# Mutational analysis of a minibinder against a Fido domain-containing protein

A methionine lay at the centre of the modelled binding site on the target, a Fido domain-containing protein from the Terrabacteria group. Its flexible side chain belonged to a largely helical, nonpolar surface bordered by charged residues. All structures and effects described here came from computational prediction, and none was confirmed by experiment.

Target sequence: MFLRFGGDVYPSLEEKAANLLYFIIKDHPYTDGCKRIAASLFLEFLARNNALYKDGVKIISDGALVAITLMIAESRAEEKEIMVKLVMNFLAM

Starting minibinder, 93 residues: QESYAETFRRVYRRAFRVFERLLRRLDGEERREALEFFEDFAEVMFKAAEILENTGMSEDEFERFFERFFDIPIERVRVLIRRRRRRRRRRRR

Structure prediction before any mutation:
């Protein structure tokens, strides 16, 4: 029985943010500034949604974000699910 | 068969050995920054390993995955070494 009150649930904020980061990087894999732009848009998305900090602590360090963006850039298409889960794992602290 | 944790540690040790040899060519703040980046990167890689343990990935696939990505911090330190050489040449001229 597929009855749901209130309709389907939208993807979580974490999933939306992770997919945003992934797609910006993969759409422009050879653009030198793409990774920096993707990281900035990702952080702005979190900030505008009051999700950049949890209990006064930034949800993801600058170093971790840089490492993740470089991993996504080097990833294969079949590794997308792993990359998205990795980003979400950092956001679910 | 070797555990995923043992495989990860083996790949990590190989990568760090290469990284450390290159790190000796830097000093001061650049050396500290490069080491800090490697540590941040290793943290992200450790989280990725936890995710992958649950996927049924073969030990060989798991090893090749991390070998590929551990090249990233190694290349970072090579870039810093090249930038240091350029600064030295320009100061002489």
């Amino acid at each position: 029985m597929f009855l749901r009150f209130g309709g389907d649930v939208y993807p979580s904020l974490e999933e939306k943010a992770a997919n945003l980061l992934y797609f910006i990087i993969k759409d422009h894999p050879y653009t030198d500034g793409c990774k920096r732009i993707a990281a900035s848009l990702f952080l702005e998305f979190l900030a505008r949604n009051n999700a950049l900090y949890k209990d006064g602590v930034k949800i993801i360090s600058d170093g971790a974000l840089v490492a993740i963006t470089l991993m996504i850039a080097e990833s294969r298409a079949e590794e997308k699910e792993i990359m998205v889960k990795l980003v979400m794992n950092f956001l679910a602290m | 068969q070797e555990s995923y944790a043992e495989t990860f540690r083996r790949v990590y040790r190989r990568a760090f050995r290469v990284f450390e040899r290159l790190l000796r060519r830097l000093d001061g703040e650049e050396r500290r920054e490069a080491l800090e980046f490697f540590e941040d990167f290793a943290e992200v890689m450790f989280k990725a390993a936890e995710i992958l343990e649950n996927t049924g990935m073969s030990e060989d696939e798991f090893e090749r995955f991390f070998e590929r990505f551990f090249d990233i911090p190694i290349e970072r330190v090579r870039v810093l070494i090249r930038r240091r050489r350029r600064r030295r040449r320009r100061r002489r001229r």

Binder helix 2 ran across target A67, M71, L86 and F90, while helix 3 covered target M71 and M83 and reached the loop bearing target R76 and E79. Each mutant was made from, and compared with, the best design up to that point, termed the incumbent. Residues belong to the binder unless assigned to the target.

## Helix 1, outside the contact surface

R25L outperformed the starting design in silico and became the incumbent, so its leucine was carried forward. Neither side chain at this helix 1 position made a lasting contact with the target. Leucine may have altered packing within the binder, but the contacts did not explain the gain.

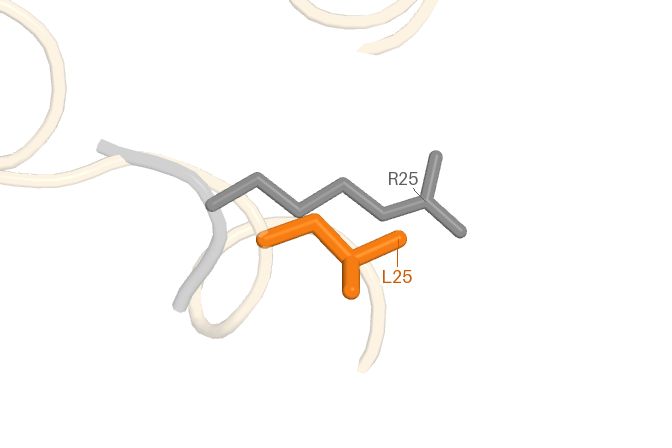
R25L, with the old side chain in gray and the new in orange; target residues, blue in other close-ups, are too distant to appear. Each close-up shows one of several predicted models, with close polar atoms joined by dashes; the text goes by what most predictions agree on, which may be fewer bonds.

## The paired faces of helices 2 and 3

The mutant combining D40N, A48D and F69H underperformed the incumbent in silico by a wide margin. In the incumbent, D40 lay against target G63, A48 against target L86, and F69 against target M71, E74, S75 and M83. The mutant could not be placed reliably on the target. A carboxylate beside leucine and a polar ring among methionines would both be costly to bury, although no single mutation could be blamed.

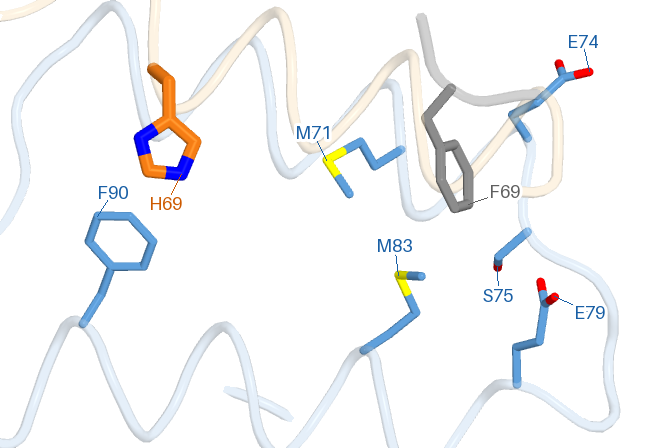
F69H, laid onto the earlier design's pose, with target M71, E74, S75, E79, M83 and F90.

K47Y, F69M and I72F together also underperformed heavily. K47 had hydrogen-bonded to target N89 while resting on target L86 and F90, and I72 had met target L70 and E74, beside the patch covered by F69. No dependable arrangement of the complex emerged. All the replacements could make nonpolar contacts, which suggested that shape, or the lysine's hydrogen bond, mattered beyond hydrophobicity alone.

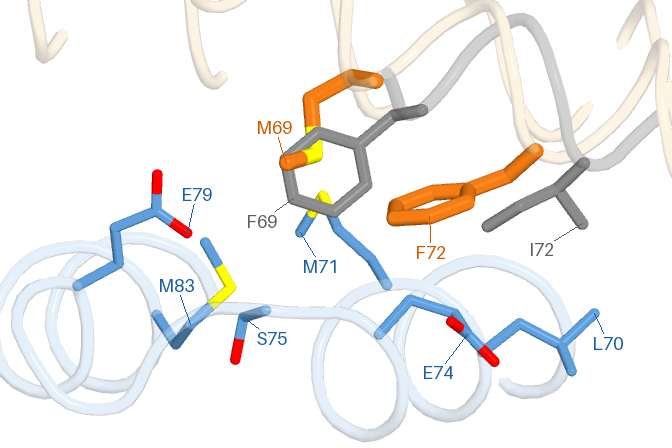
F69M and I72F near target L70, M71, E74, S75, E79 and M83.

With A48N, L52M and F65H, the design fell far below the incumbent in silico. The original residues covered a continuous strip: A48 on target L86, L52 on target I82, and F65 on target E79, I82 and M83. The mutant's placement was uncertain. Asparagine and histidine plausibly lacked hydrogen-bond partners on this mostly oily surface, though their effects were not separated from that of the methionine.

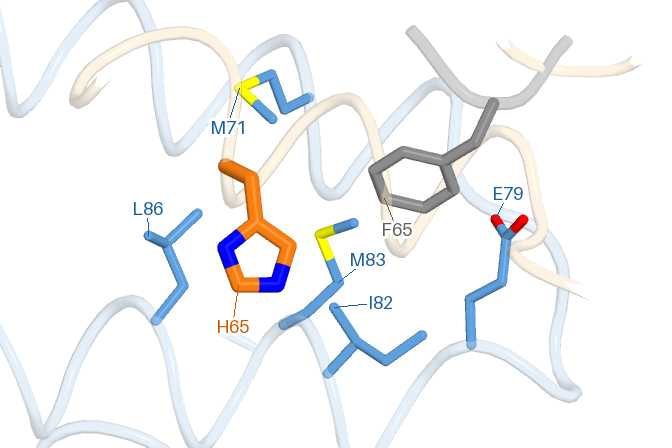
F65H, superimposed on the earlier design's pose, with target M71, E79, I82, M83 and L86.

The combination of F37W, F41M and F65Q underperformed severely. F37 had rested on target L70, and F41, a helical turn away, on target A67, L70 and M71. With these phenylalanines and F65 of helix 3 all replaced, the prediction gave no trustworthy binding mode. A bulkier ring, a flexible chain and a polar amide could each have disturbed the fit.

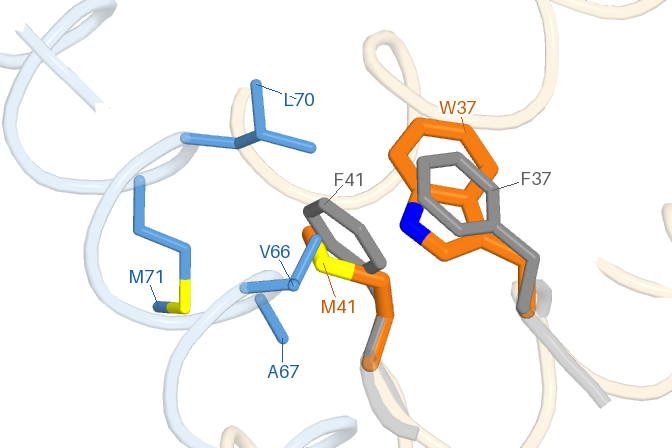
F41M and F37W beside target V66, A67, L70 and M71.

## The middle of helix 2

V44A alone was enough to underperform the incumbent greatly in silico. Valine had nestled among target A64, A67, I68, M71, L86 and F90, whereas alanine reached only target A64 and F90. Removing the branched side chain probably left a void where the target's helices came together, identifying position 44 as a likely anchor.

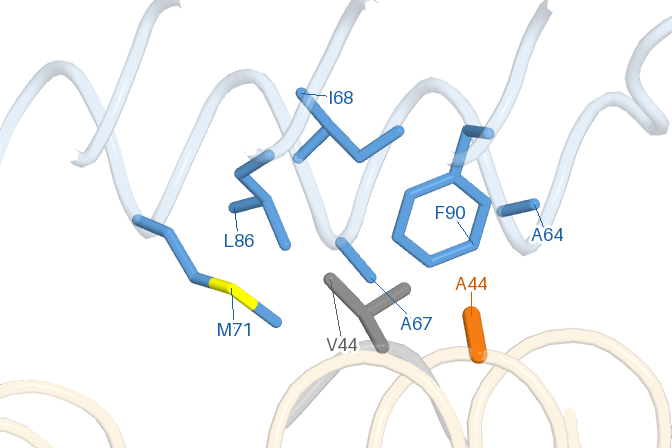
V44A among target A64, A67, I68, M71, L86 and F90.

F41Y performed on a par with the incumbent and was not retained. Tyrosine kept the contacts with target A67 and M71 but lost target L70, and V44 no longer touched target M71. The preserved aromatic ring apparently did most of the same work, with no evident benefit from the hydroxyl.

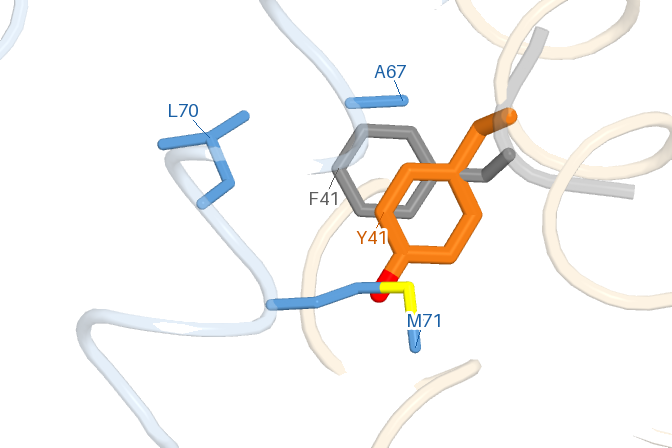
F41Y with target A67, L70 and M71.

The mutant carrying F41E, F65T and R68E underperformed drastically. It gave up the rings that had covered target M71 and M83, along with a salt bridge from R68 to target E79, and its position on the target was unresolved. A charge facing nonpolar residues, a smaller side chain at 65 and the charge reversal at 68 were all plausible contributors.

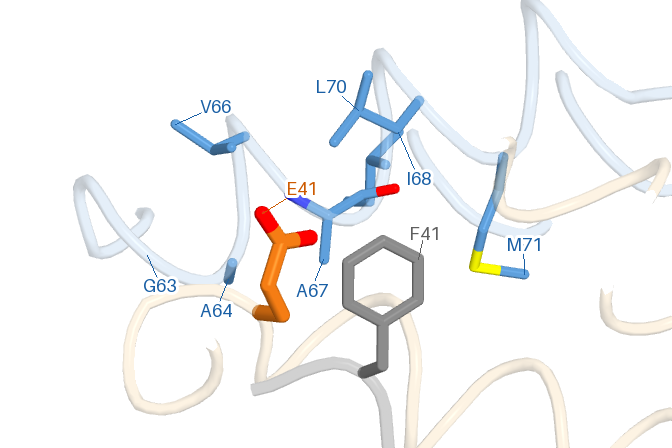
F41E, laid onto the earlier design's pose, with nearby target residues including A67, L70 and M71.

## The margins of the nonpolar patch

F69Y roughly matched the incumbent in silico, which therefore stayed in place. The helix 3 tyrosine preserved the phenylalanine's contacts and added packing and a hydrogen bond with target E79, while V44 lost contact with target M71. A hydrogen bond near solvent often yields little because it replaces bonds to water, which may have applied here.

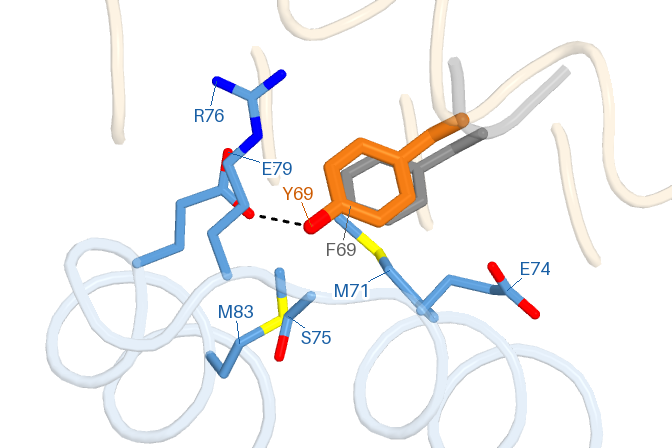
F69Y with target M71, E74, S75, R76, E79 and M83.

D40Y made no appreciable difference and was not carried forward. Aspartate and tyrosine both lay against target G63, and V44 again lost target M71. The larger ring found no additional partner, suggesting that this helix 2 position neither needed a negative charge nor profited from bulk.

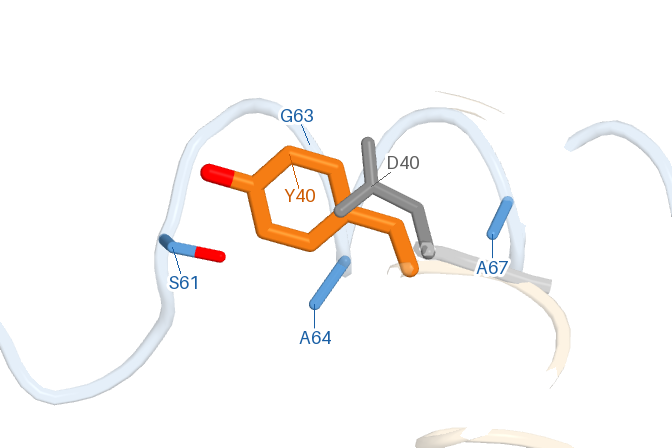
D40Y near target S61, G63, A64 and A67.

On its own, R68E underperformed the incumbent by a large margin in silico. The helix 3 arginine had formed a salt bridge with target E79 while lying against the similarly charged target R76. Glutamate might have paired with that target arginine, yet no reliable complex was predicted. Loss of the salt bridge and repulsion from the nearby acidic residues probably outweighed any such attraction.

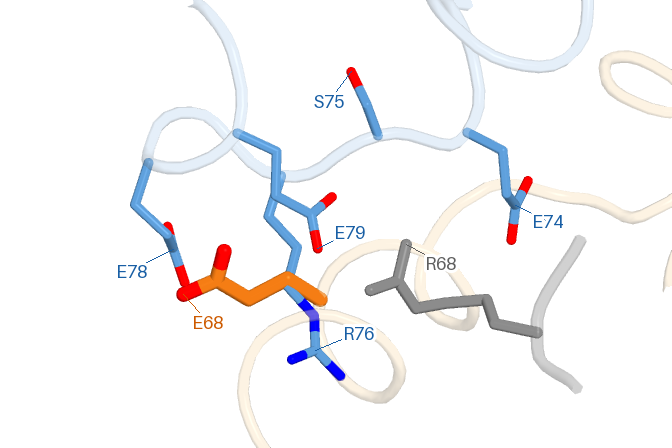
R68E, superimposed on the earlier design's pose, with target E74, S75, R76, E78 and E79.

## The C-terminal part of helix 2

I51R ran level with the incumbent and was not kept. Isoleucine had contacted target K85 and L86; arginine instead lay along target N89 and A92, making a backbone hydrogen bond with the former. T55 gained a contact with target I82, and F69 lost one with target E74. This edge position seemed able to trade one set of interactions for another at little cost.

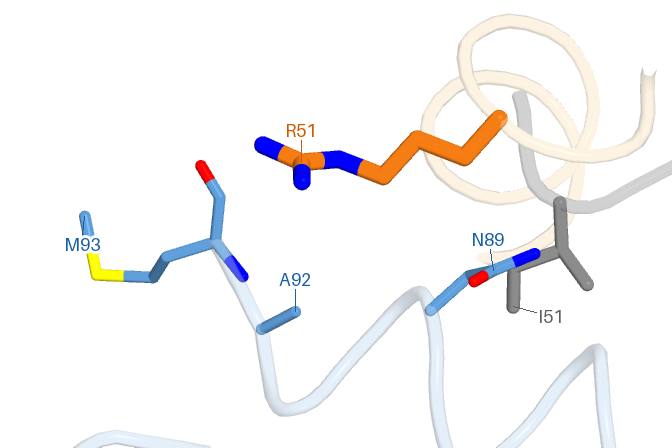
I51R, with the old binder laid onto the new pose, beside target N89, A92 and M93.

A48G neither outperformed nor underperformed in silico, and alanine remained. Glycine only grazed target L86, which also lost its contact with I51, while K47 gained a backbone hydrogen bond with target N89. The methyl group thus appeared dispensable. If the earlier aspartate and asparagine at 48 had done harm, added size or polarity was the likelier cause.

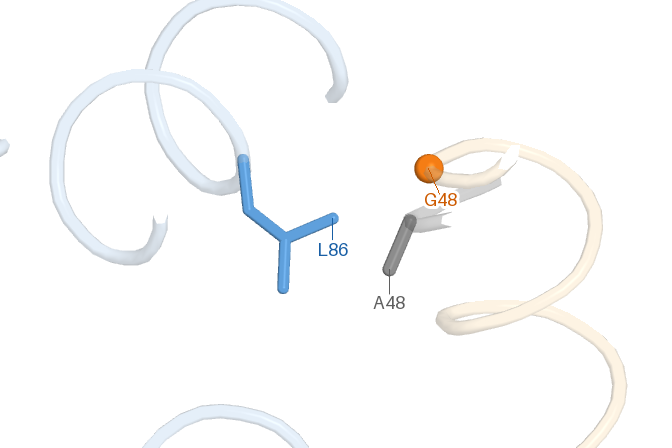
A48G opposite target L86.

## Helices 2 and 3 and the arginine-rich tail

D40G, F69Y and P73A jointly outperformed the incumbent in silico, and all were carried forward alongside R25L. G40 lightly brushed target G63, A64 and A67. Nearby, F37 gained target V66 and A67, and E43 gained target F90, although F41 lost target L70. Y69 lay against target M71, E79 and M83 and hydrogen-bonded to that glutamate, giving up target E74 and S75. Position 73 had no persistent target contact before or after.

Glycine may have let helix 2 settle closer, and replacing proline may have made helix 3 more regular. F69Y had been neutral alone, and the other mutations were not tested singly, so the gain could be assigned only to the combination.

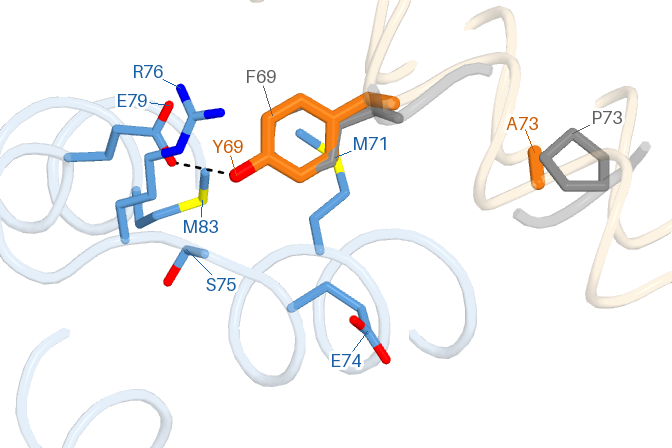
F69Y and P73A, with target M71, E74, S75, R76, E79 and M83.

R84H was comparable to the new incumbent and was not adopted. Neither arginine nor histidine engaged the target steadily from this arginine-rich end of helix 3, consistent with a position that contributed little to the interface.

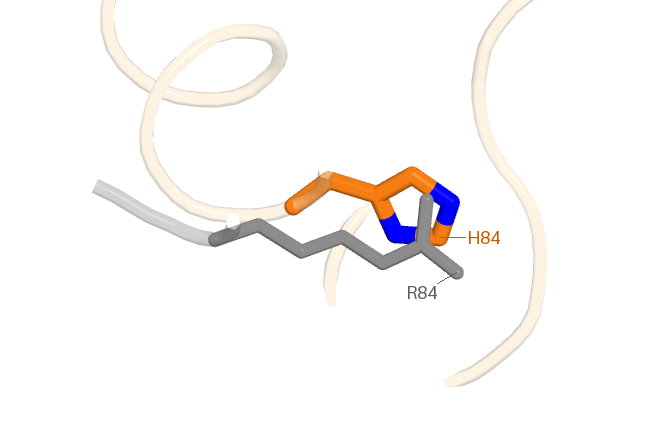
R84H, with no target residue near enough to be drawn.

## The surface between target M71 and N89

Introducing V44L, I72W and R76S caused the design to underperform sharply in silico. Leucine at 44 retained target I68 and F90 and picked up target A67, but lost target A64, M71 and L86. Tryptophan at 72 added target M71 to the existing contacts with target L70 and E74. Binder R76 had rested on target L70, which serine did not reach, and F37 lost target V66. Taken with V44A, the result suggested a recess closely fitted to valine, although the helix 3 mutations may have shared responsibility.

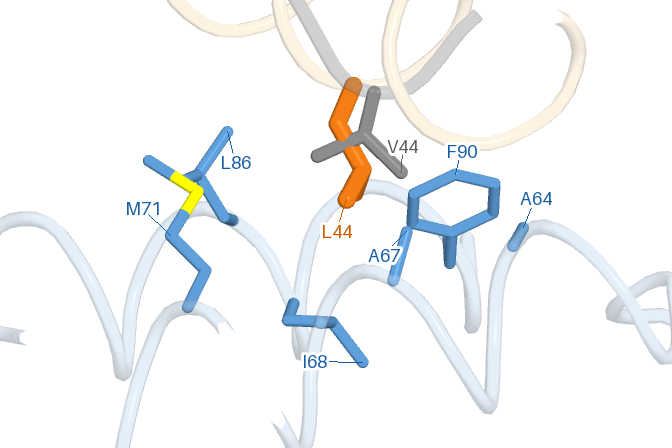
V44L among target A64, A67, I68, M71, L86 and F90.

K47H left performance essentially unchanged, and the incumbent kept its lysine. Histidine reproduced both the hydrogen bond to target N89 and the contact with target F90. Elsewhere, target M71 gained a contact with F65 and lost one with V44. A different polar side chain could evidently fill this helix 2 role.

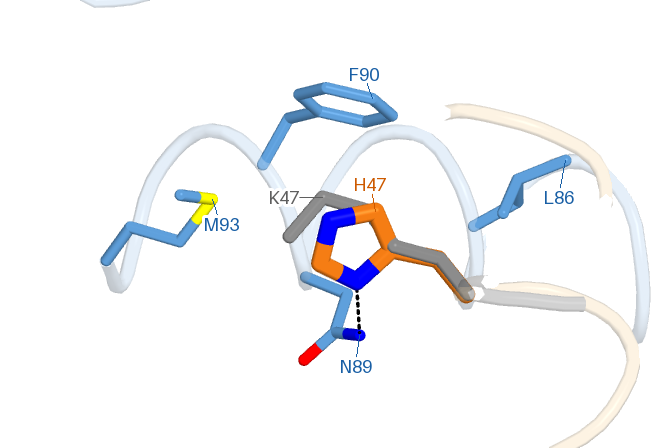
K47H with target L86, N89, F90 and M93.

The mutant with F41Q, K47R and Y69D underperformed the incumbent substantially in silico. Glutamine at 41 kept target A67 but lost target M71. Aspartate at 69 touched only target M71, forfeiting target M83 and the hydrogen bond to target E79. M45 also lost target M71, and R68 lost a hydrogen bond to the backbone of target E74. Because arginine at 47 maintained the existing interactions and added a bond to the backbone of target N89, removal of the aromatic rings was the more plausible cause, though it was not isolated.

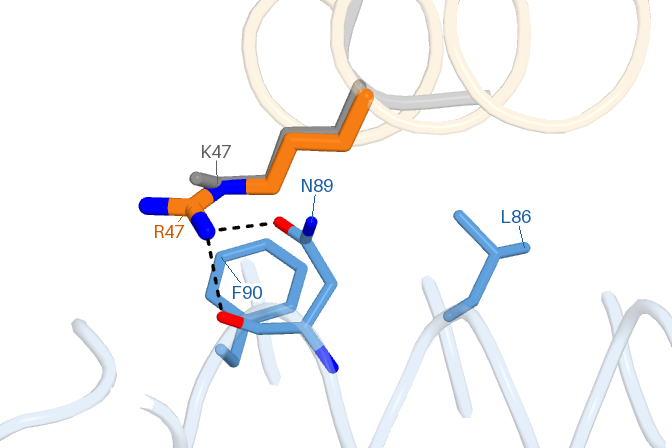
K47R beside target L86, N89 and F90.

## The interface as a whole

The best design overall carried R25L, D40G, F69Y and P73A. It outperformed the starting minibinder in silico, and its interface was predicted with confidence.

Final sequence: QESYAETFRRVYRRAFRVFERLLRLLDGEERREALEFFEGFAEVMFKAAEILENTGMSEDEFERFFERYFDIAIERVRVLIRRRRRRRRRRRR

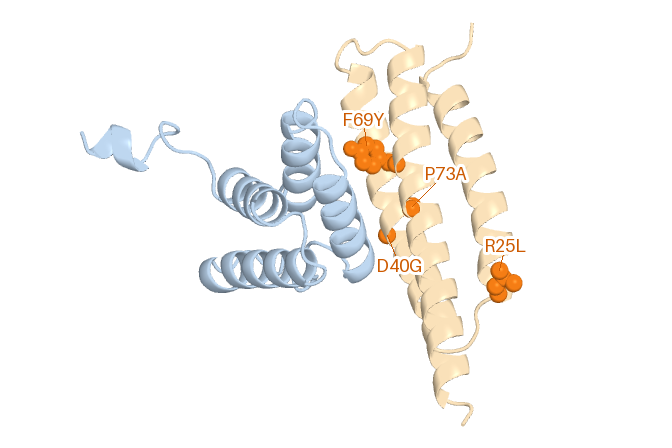
The final complex, with the target in pale blue, the binder in pale orange and side chains that differ from the start as orange spheres.

The predictions favored a closely fitted nonpolar face around target M71. The clearest preferences, each isolated by a single mutation, were for valine over alanine at 44, in the recess lined by target I68, L86 and F90, and for arginine over glutamate at 68, beside target E74 and E79. Evidence from combined mutations supported aromatic rings at 41, 65 and 69, with either phenylalanine or tyrosine accepted at 41 and 69. F37 and I72 covered target L70, and enlarging them was tested only in combinations that fared poorly.

At the margins, the predictions accepted lysine or histidine at 47 as a partner for target N89, alanine or glycine at 48, and isoleucine or arginine at 51. They favored glycine at 40 together with tyrosine at 69 and alanine at 73, as well as leucine at 25, away from the target. They argued against shrinking the valine anchor or making position 68 acidic and, less directly, against enlarging that anchor or placing acidic or amide side chains on the nonpolar patch.